Student: The target is a bacterial VRR-NUC domain-containing protein, or possibly one domain of it: MPRNMPPTDGYPSEHLEQVQLVAMVEAAYPREAAMLFAIPNGGDRNVLVAVKLKKEGVRRGVPDMFLALPRGGWHGLFIEMKRRRGGVVSREQKEYIAALNAAGYRACVCRGCDEAFEAIRNYLK

The starting binder is a nanobody: QVQLVESGGGSVQPGESLRLSCQASGRTSSIFPMAWYRQAPGKQRELVARIFGNGGTAYGDSAWGRFTISRDNTRNTVYLQMTSLNVEDTAVYYCNGEDILNVYASDGNDYWGRGTQVTVSS

How does it sit on the target?

Tutor: Every structure and outcome here is a computed prediction, untested by experiment. Numbering runs sequentially along each chain, not by an antibody scheme.

The binder's Pro33 in CDR1, with Arg50 and Phe52 in CDR2, gathers around target Trp74. In CDR3, Val103 and Ala105 form backbone hydrogen bonds with Val109 on a target strand. Binder Glu98 and Asp107 make salt bridges to target Arg106 and Arg111, respectively.

Student: Suppose the binder carries Phe52Arg. Does it become a poorer binder?

Tutor: Yes, it is predicted to be poorer. Phe52 lies against target Trp74 and Gly104, whereas the variant has no reliable pose. A flexible, charged chain probably substitutes badly for the flat ring.

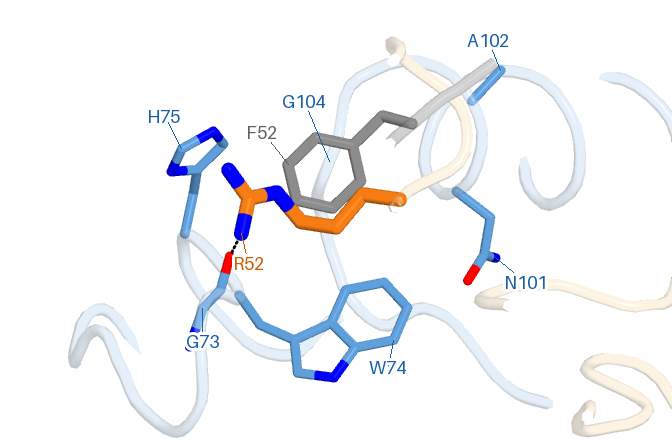
Phe52Arg, with the old side chain gray, the new one orange and target residues, including Trp74 and Gly104, blue. Each close-up shows one of several predicted models, with close polar atoms joined by dashes; a bond that most other predictions lack is treated as absent in the text.

Student: True or false: Ile100Pro costs the binder some binding.

Tutor: False; it gains predicted binding and becomes the running best. Ile100 touches target Ala98, and proline keeps that contact while adding Asn101 on the same helix. Binder Asn109 also gains a hydrogen bond to target Arg106. Proline's ring may hold CDR3 in a suitable shape.

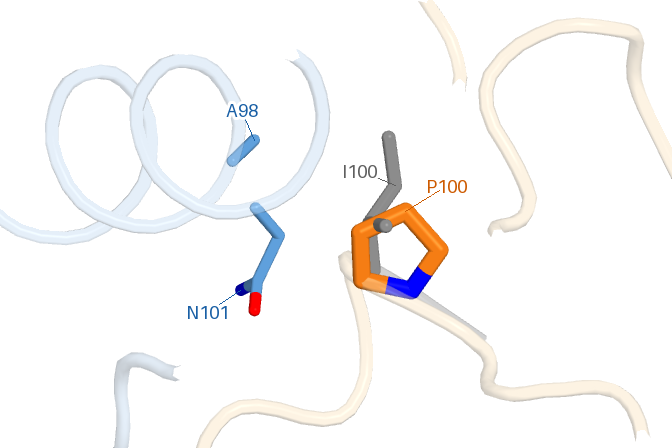
Ile100Pro beside target Ala98 and Asn101.

Student: Could Phe52Asn cost the binder some of its grip?

Tutor: Yes, the modelled grip loosens greatly. In the running best, Phe52 meets target Trp74, His75 and Gly104; with asparagine, the binder cannot be placed with confidence. Both polar replacements fare badly, suggesting that this patch needs a broad hydrophobic face.

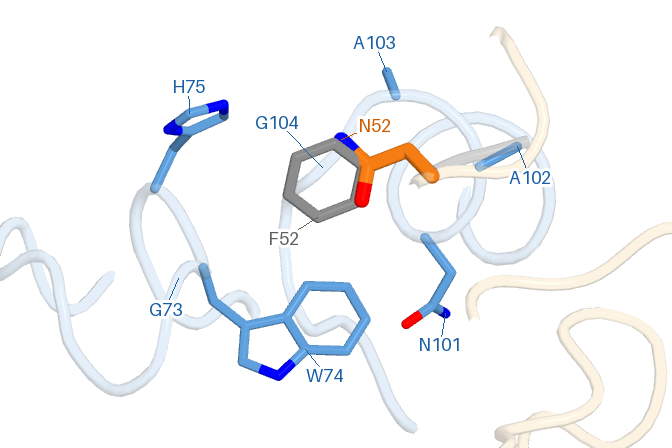
Phe52Asn near target Trp74, His75 and Gly104.

Student: True or false: with Thr28Ile, the binder no longer binds as well as the running best.

Tutor: False; it is expected to bind about as well. Neither side chain at this CDR1 position makes lasting contact with the target. The edit is not kept.

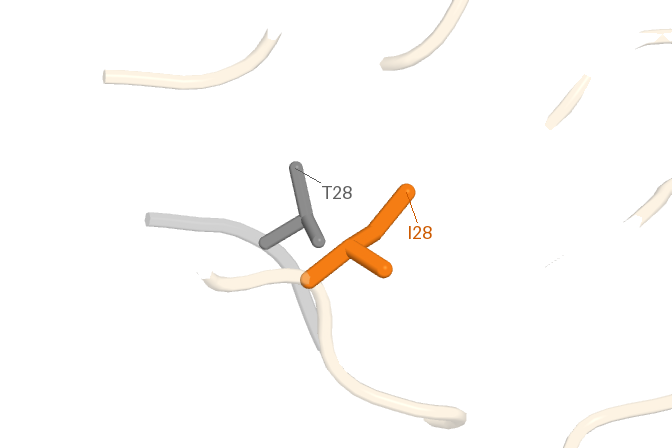
Thr28Ile, with no target residue close enough to draw.

Student: Is Tyr104Glu deleterious to binding?

Tutor: No, it is predicted to be neutral. Tyr104 rests on target Val89, Val109 and Arg111. Glutamate gives up Val89, keeps Val109 and forms a salt bridge with Arg111, while binder Asn109 loses its bond to target Arg106. Gains and losses seem to cancel, and the running best is unchanged.

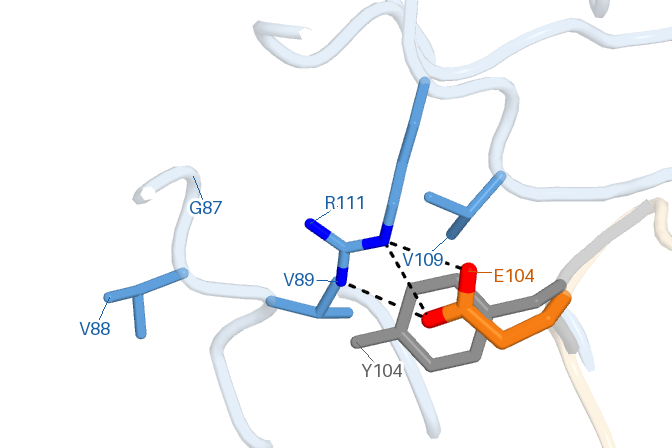
Tyr104Glu beside target Val89, Val109 and Arg111.

Student: Suppose Tyr104Asp is present instead. Is the binder poorer?

Tutor: Yes, its computed binding is poorer, and no dependable pose emerges. Aspartate has glutamate's charge but is one carbon shorter, so it may sacrifice tyrosine's packing without comfortably reaching target Arg111.

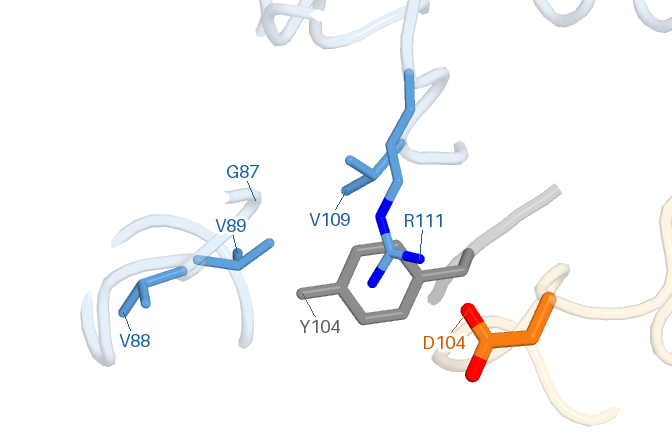
Tyr104Asp laid onto the earlier design's pose, near target Val89, Val109 and Arg111.

Student: True or false: Arg50Met with Ala105Trp costs some binding.

Tutor: True, much predicted binding is lost. Arg50 hydrogen-bonds to the backbone of target Gly72 and leans on Trp74, while binder Ala105 sits against target Cys108. Methionine cannot donate that bond, and tryptophan may be too bulky. However, the variant's placement is uncertain, and neither edit can be blamed alone.

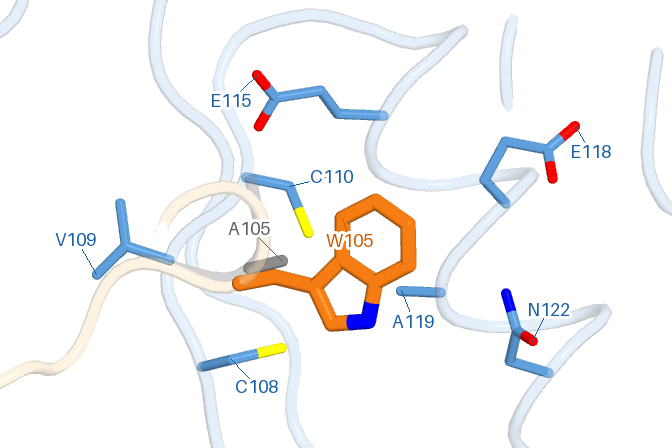
Ala105Trp near target Cys108, Glu115 and Ala119.

Student: Could Tyr104Gln cost some grip?

Tutor: Yes, the predicted grip loosens, leaving no trustworthy pose. Glutamine has glutamate's length without its charge. This position appears to need either tyrosine's broad packing or a negative charge that reaches target Arg111.

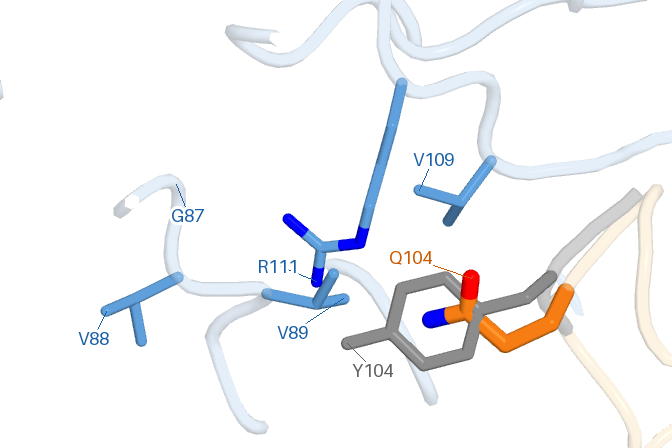
Tyr104Gln near target Val89, Val109 and Arg111.

Student: True or false: with Tyr104Glu and Ala105Tyr, the binder no longer matches the running best.

Tutor: False; it is predicted to bind better, and both edits carry forward. Glu104 again trades packing for a salt bridge with target Arg111. Tyr105 keeps alanine's contact with target Cys108 and backbone bond to Val109. It also reaches target Cys110 and the helix residues Glu115, Glu118 and Ala119, and hydrogen-bonds to Asn122. Since Tyr104Glu alone is neutral, the gain probably comes from the new tyrosine spanning strand and helix.

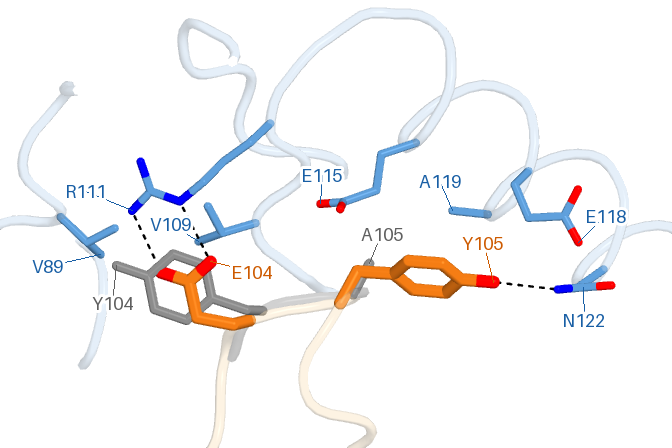
Ala105Tyr and Tyr104Glu with target Val109, Arg111, Glu115, Glu118, Ala119 and Asn122.

Student: Is Asn102Val together with Asp110Ser deleterious?

Tutor: No; the pair is computed to be advantageous and joins the running best. Neither position touches the target consistently, before or after. Binder Phe52 picks up target Ala103, but the contacts do not reveal why, or which edit matters.

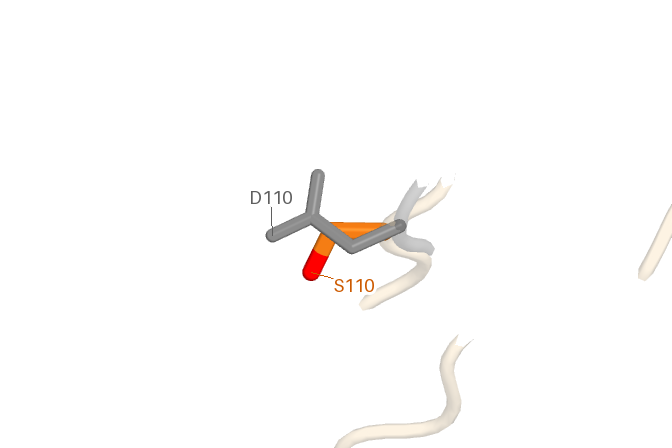
Asp110Ser, with no target residue near enough to show.

Student: Suppose Phe32Tyr and Tyr105Ala are present. Does binding become poorer?

Tutor: Yes, far poorer in the prediction. Binder position 32 has no persistent target contact either way. Ala105 retains target Cys108 and the Val109 backbone bond but loses Cys110 and the helix, and binder Phe52 loses target His75. Removing Tyr105 is the likelier cause, though this variant does not separate the edits.

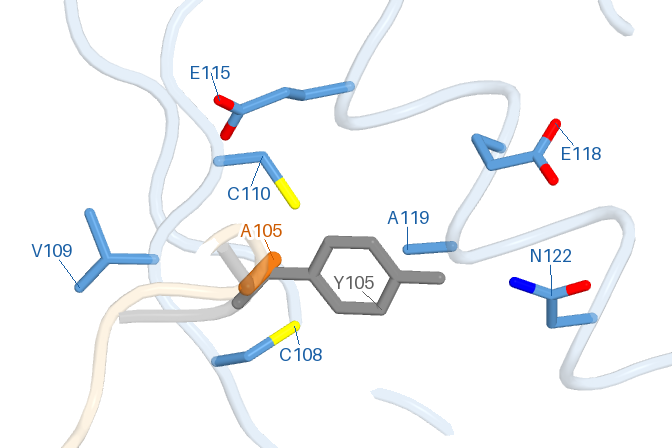
Tyr105Ala facing target Cys108, Cys110, Glu118 and Asn122.

Student: True or false: Asn54Tyr with Tyr105Asn costs some binding.

Tutor: True, modelled binding is lost. Binder position 54 exchanges a backbone bond with target Ala102 for packing against Ala102 and Ala103. Binder Asn105 still holds the target strand but no longer reaches the helix. That shorter reach may explain the loss, although the two effects are entangled.

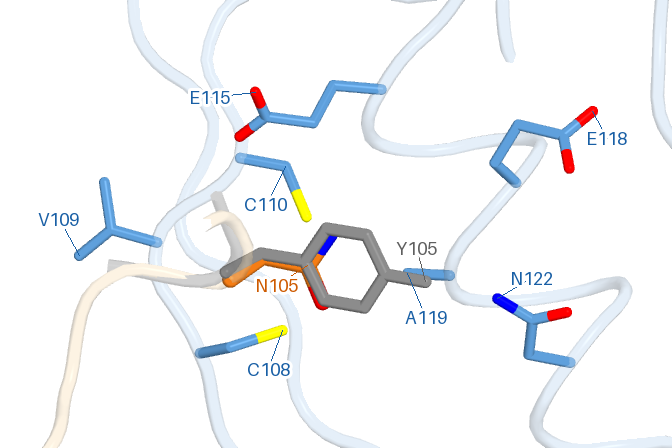
Tyr105Asn with target Cys108, Cys110 and Asn122.

Student: Could Arg50Gln cost some grip?

Tutor: Yes, the grip is expected to loosen. Arginine bonds to target Gly72 and lies against Trp74, while glutamine only grazes them. Binder Phe52 also loses target His75. Glutamine can donate hydrogen bonds, but it seems too short here.

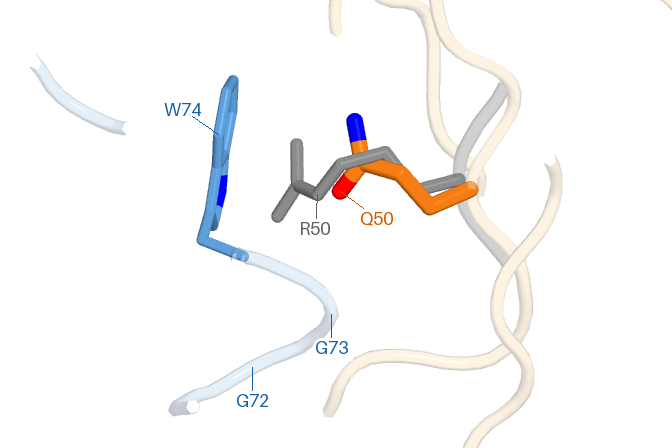
Arg50Gln beside target Gly72, Gly73 and Trp74.

Student: True or false: with Gly108Pro, the binder no longer binds as well as the running best.

Tutor: False; predicted binding improves, and the edit is kept. Neither residue makes stable contact with the target, so contacts do not explain the gain. Replacing flexible glycine with proline may reduce the cost of ordering CDR3.

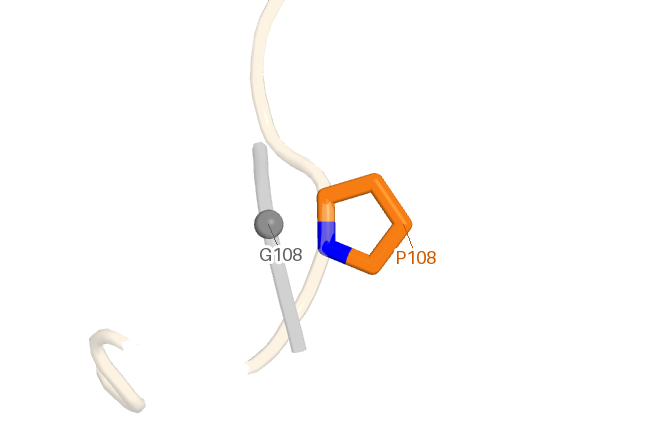
Gly108Pro, with no target residue within drawing range.

Student: Is Ile31Phe combined with Tyr105Arg deleterious?

Tutor: Yes, strongly so in the prediction. Binder Phe31 settles against target Ala102, which isoleucine only brushes. Arg105 keeps much of tyrosine's packing but loses target Glu118 and the Asn122 hydrogen bond. A positive charge might seem suited to the nearby glutamates, yet no salt bridge appears. Either edit could contribute to the loss.

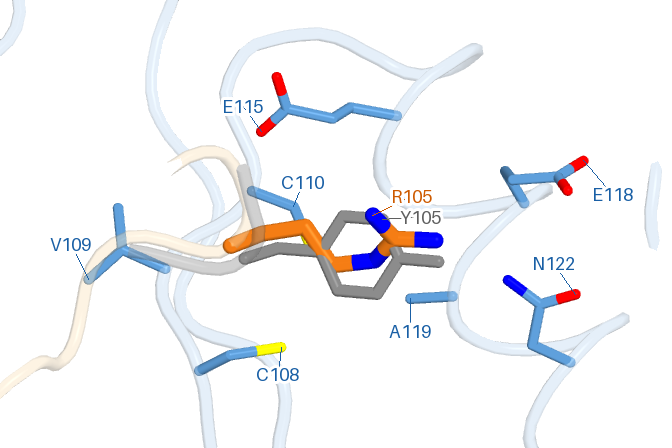
Tyr105Arg near target Glu115, Glu118 and Asn122.

Student: Suppose Tyr105Leu is the only edit. Is the binder poorer?

Tutor: Yes, it is predicted to be much poorer. Leucine preserves the contacts with the target strand, Glu115 and Ala119, but misses Glu118 and Asn122. This isolates the position and suggests that hydrophobic bulk is insufficient without tyrosine's ring, hydroxyl or both.

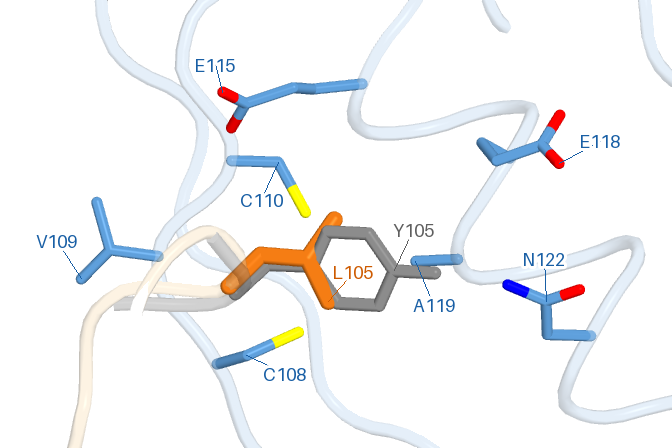
Tyr105Leu among target Glu115, Glu118, Ala119 and Asn122.

Student: True or false: Tyr105Pro costs some binding.

Tutor: True, computed binding falls sharply. Of tyrosine's partners, only target Glu115 remains. Proline lacks a backbone NH, which probably explains the lost bond to target Val109. Elsewhere, binder Glu104 leaves Val109 and approaches the like-charged target Glu115. Binder Pro33 and Pro100 lose target Ala102, although binder Asn54 gains a backbone bond to it.

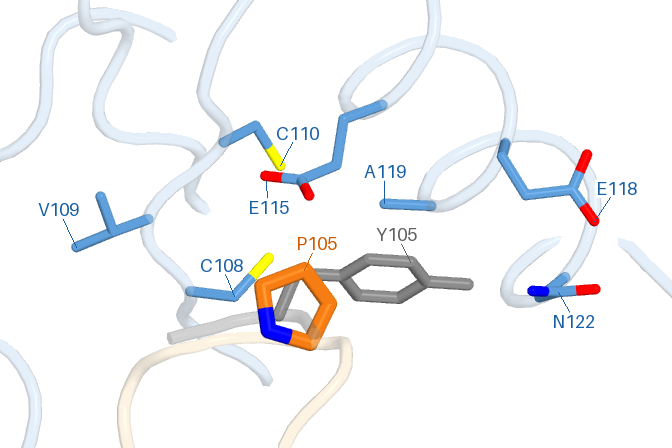
Tyr105Pro near target Cys108, Val109 and Glu115.

Student: Which design is best overall?

Tutor: The one carrying Ile100Pro, Asn102Val, Tyr104Glu, Ala105Tyr, Gly108Pro and Asp110Ser. It is predicted to bind far better than the start, with a confidently modelled interface. Its sequence is: QVQLVESGGGSVQPGESLRLSCQASGRTSSIFPMAWYRQAPGKQRELVARIFGNGGTAYGDSAWGRFTISRDNTRNTVYLQMTSLNVEDTAVYYCNGEDPLVVEYSDPNSYWGRGTQVTVSS

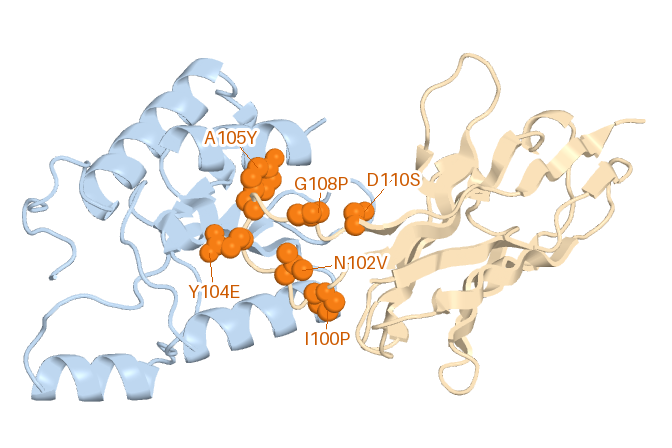
The final complex, with the target pale blue, the binder pale orange and side chains that differ from the start as orange spheres.

Student: What does this target want from a binder?

Tutor: Around target Trp74, the predictions favor an aromatic Phe52 and a long Arg50 that reaches the backbone of target Gly72. Binder Pro33 and Glu98 also touch that tryptophan, and Glu98 pairs with target Arg106, though no variant probes either position.

Along the target strand, they favor backbone bonds from binder positions 103 and 105 to target Val109, with Tyr105 extending across the helix to target Asn122. Binder position 104 accepts tyrosine or glutamate beside target Arg111. Prolines at binder positions 100 and 108 help, perhaps by shaping CDR3, and Val102 with Ser110 helps as a pair.

The predictions argue against polar replacements for binder Phe52, shortening Arg50, aspartate or glutamine at 104, and giving up Tyr105, whether for a side chain that misses its helix contacts or for a proline that also breaks the backbone pairing.